How does a binder grip a surface made largely of flexible, polar side chains? The site on this bacterial DUF6398 domain-containing protein offers glutamines, lysines and a glutamate along one helix, with a small hydrophobic patch and a loop nearby. A nanobody has to pair with those charges and hydrogen-bonding groups while finding something to pack against.

Target: MAKPADEKVPQQMQAKFEKITKLTDAFCSQYLNAEYAQMSRQLAAALCRKRPSPLVSGQAKSWACGIVHALGMVNKFRVR

Starting nanobody: EVQLVESGGGLVQAGGSLRLSCVASGITISDNYLAWYRQPPGNERDWVATITRHRTTYADSVKGRFTVSRDNAKNTLYLQMNSLEPEDTATYYCWDVDNGIWGQGTLVTVSS

Here is the predicted structure of the unmutated complex.
Amino acid sequence: MAKPADEKVPQQMQAKFEKITKLTDAFCSQYLNAEYAQMSRQLAAALCRKRPSPLVSGQAKSWACGIVHALGMVNKFRVR
Amino acid sequence: EVQLVESGGGLVQAGGSLRLSCVASGITISDNYLAWYRQPPGNERDWVATITRHRTTYADSVKGRFTVSRDNAKNTLYLQMNSLEPEDTATYYCWDVDNGIWGQGTLVTVSS
Repeated sequence: MAKPADEKVPQQMQAKFEKITKLTDAFCSQYLNAEYAQMSRQLAAALCRKRPSPLVSGQAKSWACGIVHALGMVNKFRVR
Repeated sequence: EVQLVESGGGLVQAGGSLRLSCVASGITISDNYLAWYRQPPGNERDWVATITRHRTTYADSVKGRFTVSRDNAKNTLYLQMNSLEPEDTATYYCWDVDNGIWGQGTLVTVSS
């Protein structure tokens, strides 16, 4: 299956994207839902596409936590 | 602390070969995703190759000429570069994808 356009990343960032999204997918599957998993992938992909990408620095674990946290803050009202 | 130290760079004639090494500490090289990048003089860093647990992928410009491998006993990543061309001249960097850590680089100069 081809990735959605909003989840596409440059070749050079594919490995970092995979590491981050494996963590966010696992976290969202266990504690949240598929919508959060998809939003986490979309945000990670957008960060990968930045020039320069901030994701070249820092741990994949730290970025995964930050992405999920940021989405939780933005979507706080939706989980009521 | 994660550290990556590249070595093996130097001056080589076009058509020649070099093997670069990246010795890792603070990580187990078999557990992490790792990559080679290069920065030609006066240019941006370009992706060269990535090795994961199950796959190795290469930039089109080096496919068939460069090979990534690792020696888990020595905790070392290798880049075998064959059929070198002047446009391969660059500082080569090892990158730990998981931790976002870069080595200091090793210079490769390919003369015509």

Every structure and binding outcome here is computed, not measured. Residues are numbered sequentially along each chain, not by an antibody scheme. Each step makes substitutions in the incumbent, the best nanobody so far, and only improvements are carried forward.

## Step 1: Tyr33Ala

Our model suggests that Tyr33Ala does not appreciably affect recognition of the target. This CDR1 tyrosine packs against the target's Lys19, whereas alanine only grazes Lys19 and Ala15. The ring appears dispensable, but with no gain, the starting design stays.

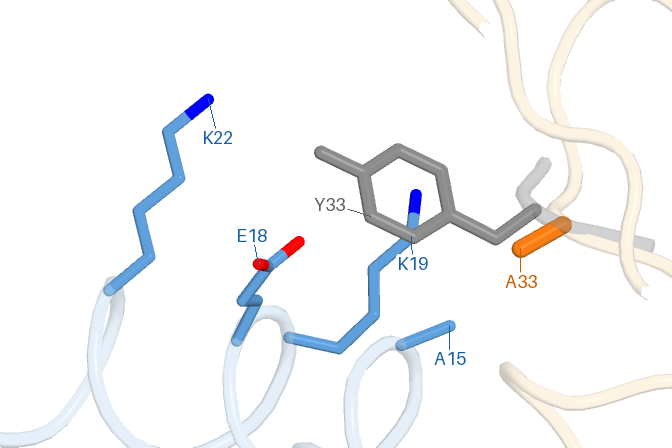
Tyr33Ala near the target's Ala15, Glu18 and Lys19, with the old side chain gray, the new one orange and target residues blue. The close-ups each come from a single predicted structure, whose polar contacts are dashed; the text goes by what most predictions agree on, which may be fewer bonds.

## Step 2: Tyr33Ala and Asn99Ser

The Tyr33Ala/Asn99Ser variant is set against the incumbent, and its predicted binding is superior. In CDR3, Asn99's hydrogen bond to the target's Gln59 gives way to serine's light contact with Lys16, Gly58 and Gln59. The binder also loses Tyr37's packing on target Gln12 and Asp98's salt bridge to target Lys19, so the contacts don't explain the gain. Since Tyr33Ala alone is neutral, the serine probably matters, by itself or in combination. Both are kept.

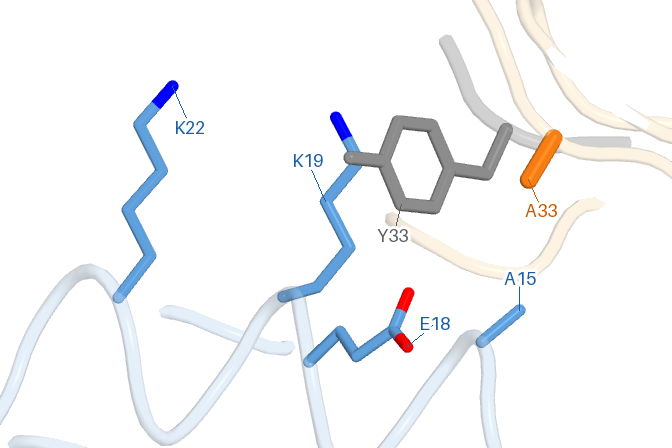
Tyr33Ala beside the target's Ala15, Glu18, Lys19 and Lys22.

## Step 3: Val97Leu

Against the target, the Val97Leu variant is predicted to perform far worse than the incumbent. Val97, in CDR3, packs on the target's Ala15 and Lys16 and hydrogen-bonds to Lys16 through its backbone. With leucine, no reliable binding pose emerges, perhaps because its longer side chain fits poorly against the helix.

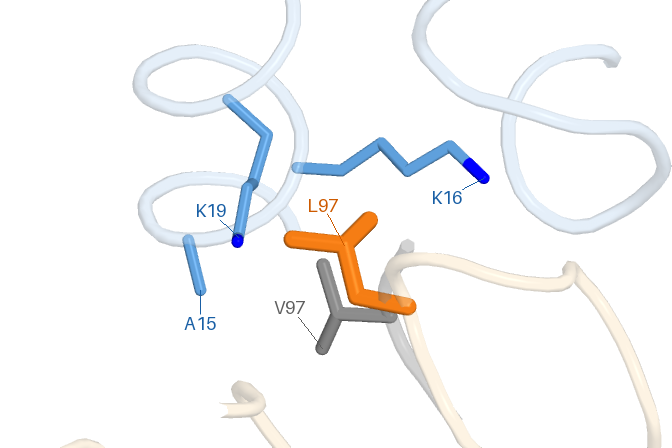
Val97Leu overlaid on the earlier design's pose, with the target's Ala15, Lys16 and Lys19.

## Step 4: His54Tyr

Modelling suggests that His54Tyr leaves recognition about the same. Neither ring makes lasting contact with the target from this CDR2 position, and the histidine stays.

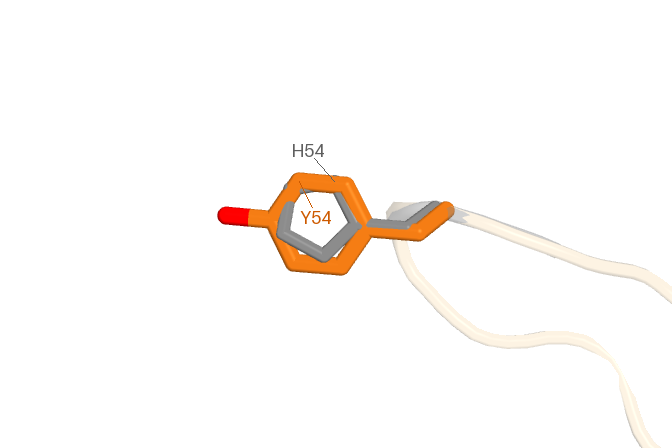
His54Tyr, with no target residue close enough to draw.

## Step 5: Thr52Trp and Ser99Leu

With Thr52Trp and Ser99Leu together, predicted binding is far inferior to the incumbent's. Thr52 in CDR2 brushes the target's Ala15, and Ser99 sits by the target's loop. Enlarging both leaves no convincing complex. Crowding is plausible, but could come from either.

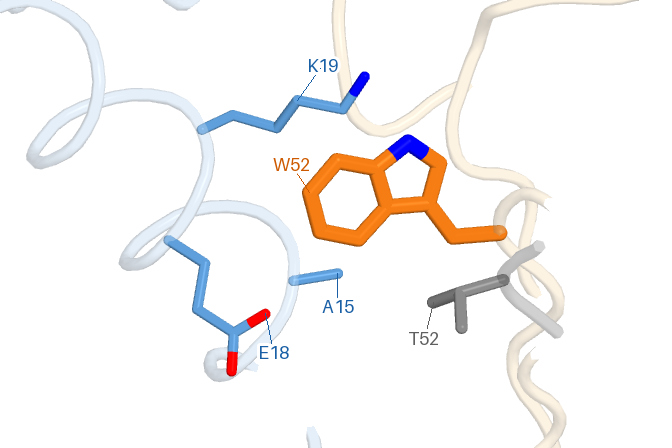
Thr52Trp near the target's Ala15, Glu18 and Lys19.

## Step 6: Trp95Tyr

The Trp95Tyr variant is expected to perform better than the incumbent. This CDR3 tryptophan packs on the target's Lys16 and Val56 and hydrogen-bonds to the Val56 backbone. Tyrosine preserves both Val56 interactions and trades the Lys16 packing for a hydrogen bond. A smaller ring with a hydroxyl seems to suit this partly greasy, partly polar spot, and Tyr95 is carried forward.

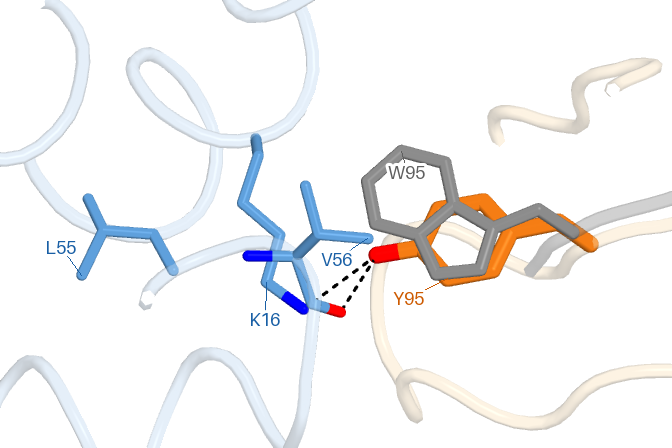
Trp95Tyr with the target's Lys16, Leu55 and Val56.

## Step 7: Val97Leu

Our model suggests that Val97Leu, now alongside Tyr95, severely hinders recognition. Valine's contacts with the target's Ala15 and Lys16 again give way to an uncertain pose. A smaller residue at 95 apparently does nothing to accommodate leucine.

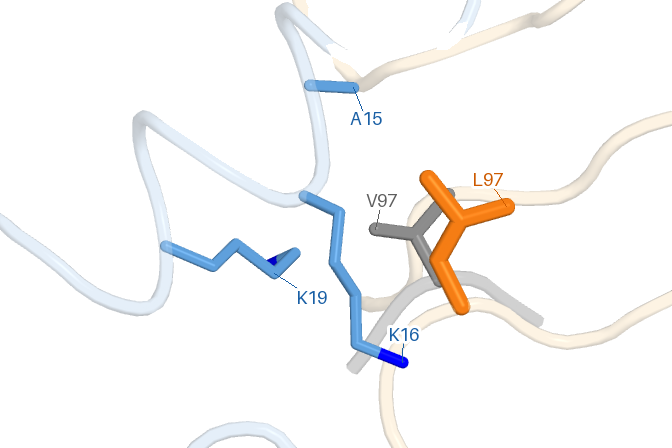
Val97Leu beside the target's Ala15, Lys16 and Lys19.

## Step 8: Asn32His

Set against the incumbent, Asn32His shows superior predicted binding. Asn32 in CDR1 has no persistent target contact, and histidine only skims the target's Lys19. The larger changes are nearby: the binder's Asp31 gains a backbone hydrogen bond to Lys19, and its Asp98 packs on that lysine and recovers the salt bridge. Histidine may work indirectly, settling the loops around the positive charge. It joins the incumbent.

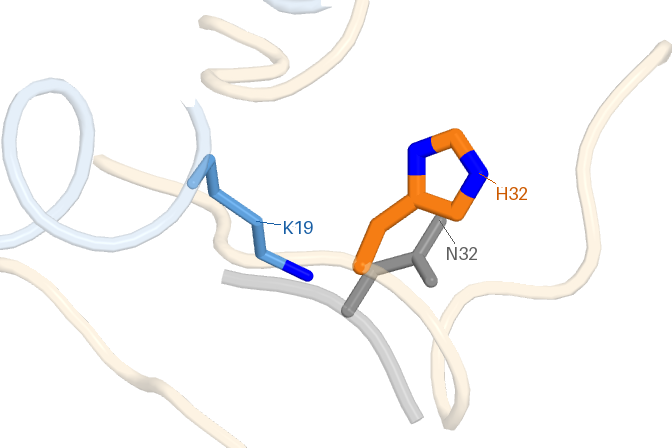
Asn32His next to the target's Lys19.

## Step 9: Tyr95Leu and Gly100Asn

The Tyr95Leu/Gly100Asn variant is predicted to perform far worse than the incumbent, with no dependable pose. Leucine cannot make tyrosine's side-chain hydrogen bond to the target's Val56 backbone. Asparagine adds bulk where CDR3's Gly100 passes close to the target's Lys16, Val56 and Gly58. Either could be responsible.

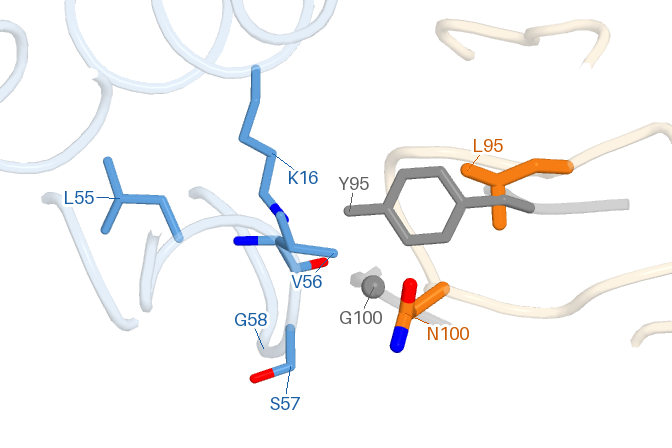
Tyr95Leu and Gly100Asn with the target's Lys16 and Leu55 through Gly58.

## Step 10: Arg53Asp and His54Tyr

Our model suggests that Arg53Asp and His54Tyr together enhance recognition. Tyr54 now hydrogen-bonds to the target's Glu18, which the histidine did not, while neither residue at 53 holds a target contact. His54Tyr alone was neutral in an earlier background, so the charge reversal may help position the tyrosine or make CDR2 more compatible with the lysine-bearing helix. Arg53Asp is not tested alone, so the credit stays with the pair, and both are kept.

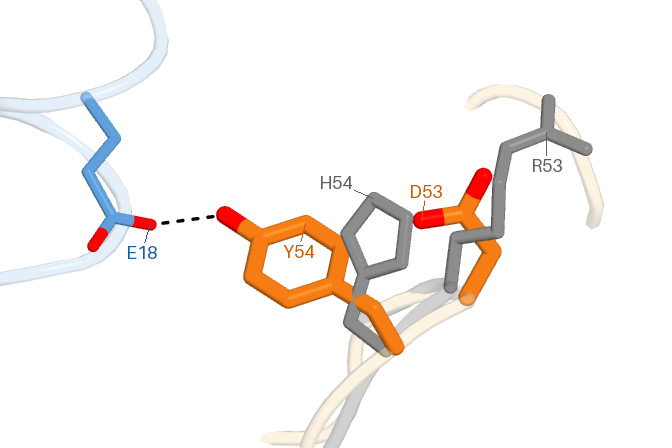
Arg53Asp and His54Tyr with the target's Glu18.

## Step 11: Tyr58Phe

The Tyr58Phe variant is set against the incumbent, and its computed binding is essentially indistinguishable. Either ring at this CDR2 position only grazes the target's Gln11, so the hydroxyl seems to contribute little. Tyr58 stays.

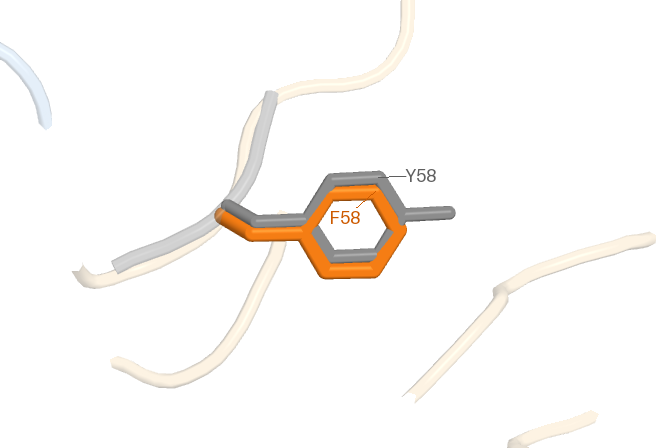
Tyr58Phe, with no target residue near enough to show.

## Step 12: Tyr95Ser and Gly100Asp

Against the target, the Tyr95Ser/Gly100Asp variant is expected to perform far worse. New contacts do appear: Asp100 packs on the target's Ser57 and Gly58 and hydrogen-bonds to the Gly58 backbone, and the binder's Thr57 meets target Gln11. But Ser95 loses hold of the target, Val97 loses its hydrogen bond to target Lys16, and the framework's Trp102 stops packing on target Val56. The gains seemingly cannot replace these central contacts, though the two substitutions' effects can't be separated.

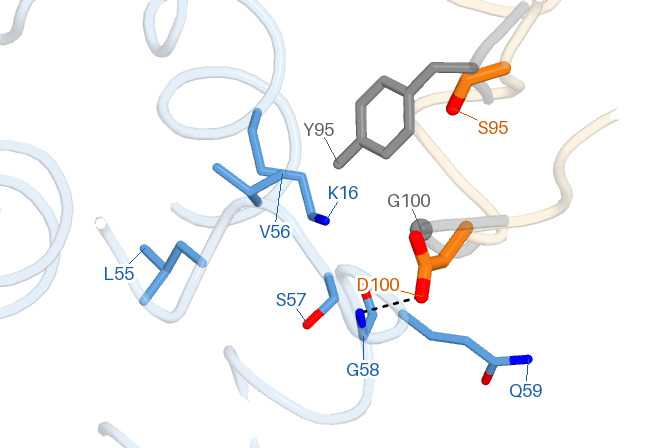
Tyr95Ser and Gly100Asp with the target's Lys16 and Leu55 through Gln59.

## Step 13: Tyr54Arg and Val97Gln

Modelling suggests that Tyr54Arg with Val97Gln greatly hinders recognition. Arginine could in principle pair with the target's Glu18 in tyrosine's place, but no credible complex forms. Glutamine puts a longer, polar chain where valine packs on the target's Ala15 and Lys16. Step 3 makes it a suspect, without clearing the arginine.

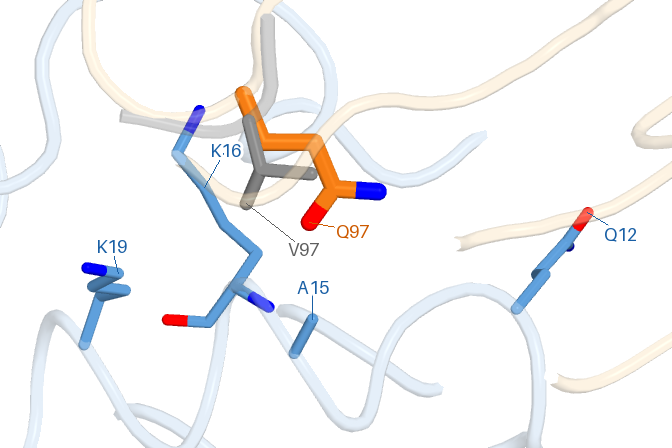
Val97Gln beside the target's Gln12, Ala15, Lys16 and Lys19.

## Step 14: Tyr95Trp

Set against the incumbent, the Tyr95Trp reversion shows inferior predicted binding. Tryptophan packs on the target's Lys16 and Val56 and keeps the hydrogen bond to the Val56 backbone, but the binder's Trp102 loses its own packing on Val56. The bigger ring may get in this neighbor's way. The result agrees with step 6.

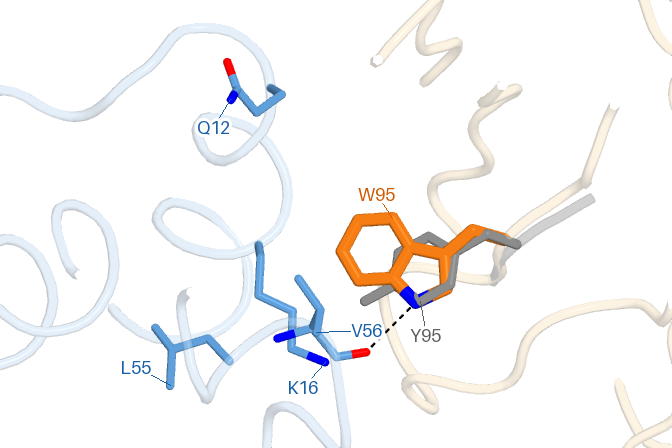
Tyr95Trp with the target's Gln12, Lys16, Leu55 and Val56.

## Step 15: Asp98Tyr and Ser99Tyr

The Asp98Tyr/Ser99Tyr variant is predicted to perform far worse, with no trustworthy pose. Asp98 forms a salt bridge with the target's Lys19 and a backbone-to-backbone hydrogen bond with its Ala60, while Ser99 brushes its Gly58 and Gln59. The lost charge, the bulk of two rings, or both could be to blame.

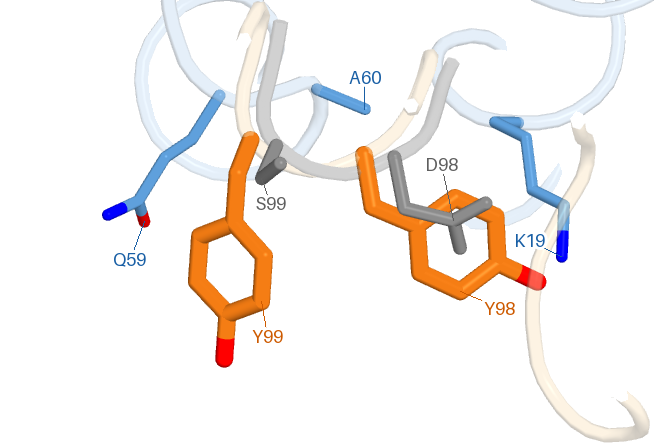
Asp98Tyr and Ser99Tyr overlaid on the earlier design's pose, with the target's Lys19, Gln59 and Ala60.

## Step 16: Val97Gly

Our model suggests that Val97Gly sharply weakens recognition, leaving the pose unresolved. Glycine has no side chain to pack on the target's Ala15 and Lys16, and may loosen CDR3. Excess bulk is evidently not the only hazard here.

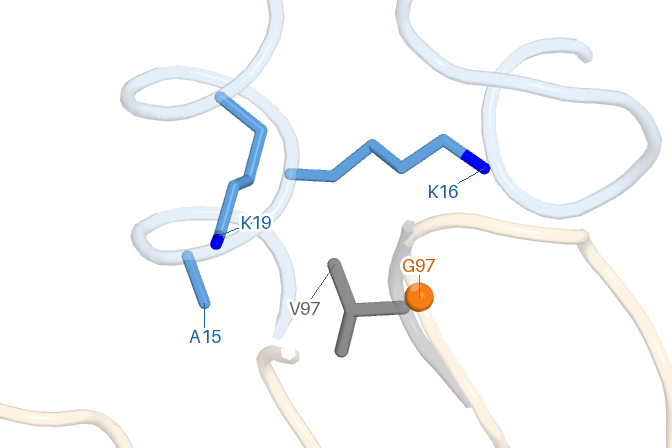
Val97Gly overlaid on the earlier design's pose, with the target's Ala15, Lys16 and Lys19.

## Step 17: Val97Ile

Set against the incumbent, Val97Ile has far inferior predicted binding. Isoleucine retains the packing on the target's Ala15 and Lys16 and the backbone hydrogen bond, so the contacts don't account for the drop. Taken with leucine and glycine, it suggests a space closely matched to valine.

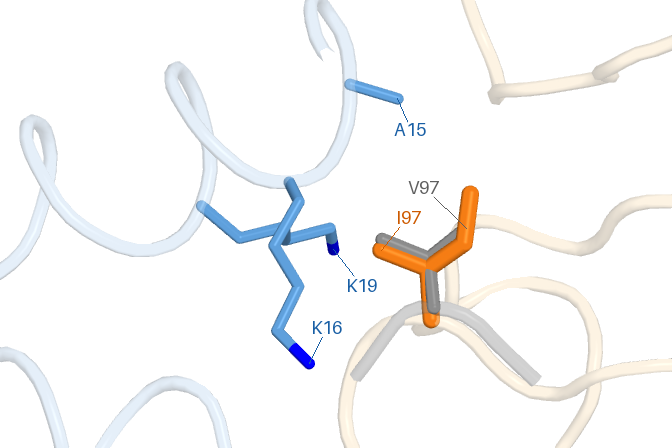
Val97Ile beside the target's Ala15, Lys16 and Lys19.

## Step 18: His32Tyr

The His32Tyr variant is expected to perform far worse than the incumbent. Tyrosine loses histidine's light touch on the target's Lys19, and the binder's Asp31 loses its backbone hydrogen bond to that lysine. With asparagine also lacking this bond, histidine seems particularly suited to positioning CDR1.

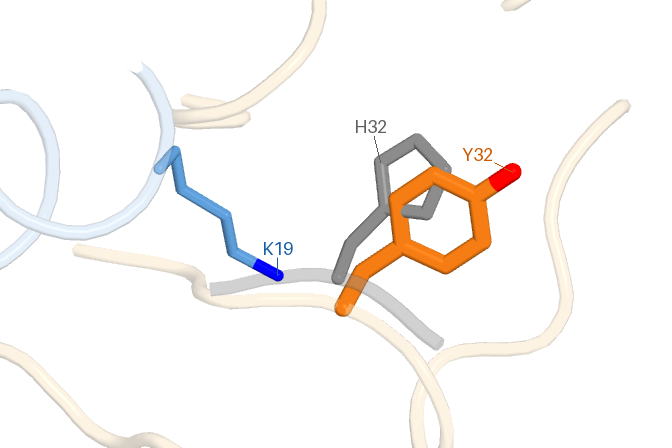
His32Tyr with the target's Lys19.

## Step 19: Gly100Arg

Modelling suggests that Gly100Arg severely hinders recognition, and no clear pose remains. Glycine lies close to the target's Lys16, Val56 and Gly58. A side chain here may crowd that surface or distort CDR3, which would also fit steps 9 and 12, although both changed position 95 too.

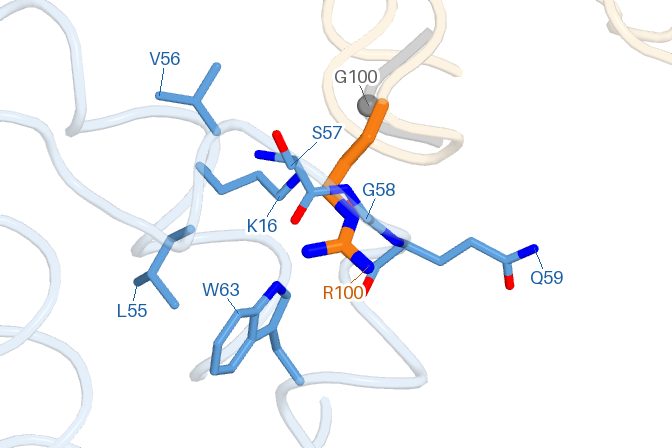
Gly100Arg overlaid on the earlier design's pose, with the target's Lys16, Leu55 through Gln59, and Trp63.

## What this target wants

The best design is the incumbent from step 10, carrying Asn32His, Tyr33Ala, Arg53Asp, His54Tyr, Trp95Tyr and Asn99Ser. Its interface is confidently modelled, and its predicted binding is far better than the starting nanobody's.

Final nanobody: EVQLVESGGGLVQAGGSLRLSCVASGITISDHALAWYRQPPGNERDWVATITDYRTTYADSVKGRFTVSRDNAKNTLYLQMNSLEPEDTATYYCYDVDSGIWGQGTLVTVSS

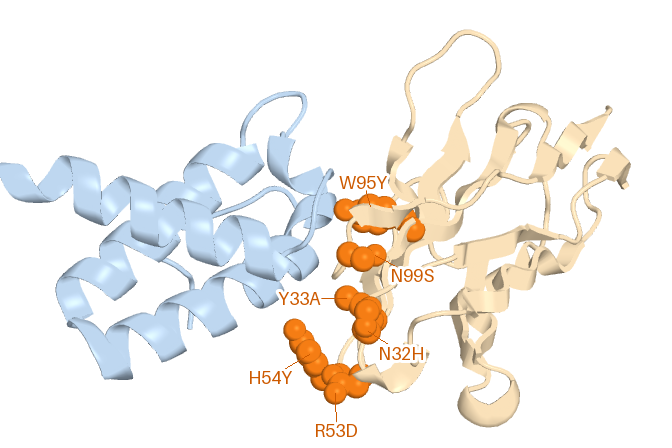
The final complex, with the target pale blue, the binder pale orange and side chains that differ from the start as orange spheres.

The predictions favor a closely fitted CDR3. At binder position 95 they prefer tyrosine, which packs on the target's Val56 and hydrogen-bonds to its backbone, with Trp102 packing alongside. At 97 they favor valine against the target's Ala15 and Lys16, and at 100, glycine.

Around this core, they favor partners for the helix's charges. The target's Lys19 takes a salt bridge from Asp98 and a backbone hydrogen bond from Asp31, apparently helped by His32. Its Glu18 takes a salt bridge from Arg55 and a hydrogen bond from Tyr54, introduced together with Asp53. The framework's Trp47 covers the target's Gln11 and Gln12.

The binder's ring at 33 and hydroxyl at 58 look optional. The predictions argue against resizing Val97, putting tyrosine at 32 and replacing Gly100. Less certainly, since these changes came in pairs, they discourage bulk at 52 and 99, losing the ring at 95 and giving up the charge at 98.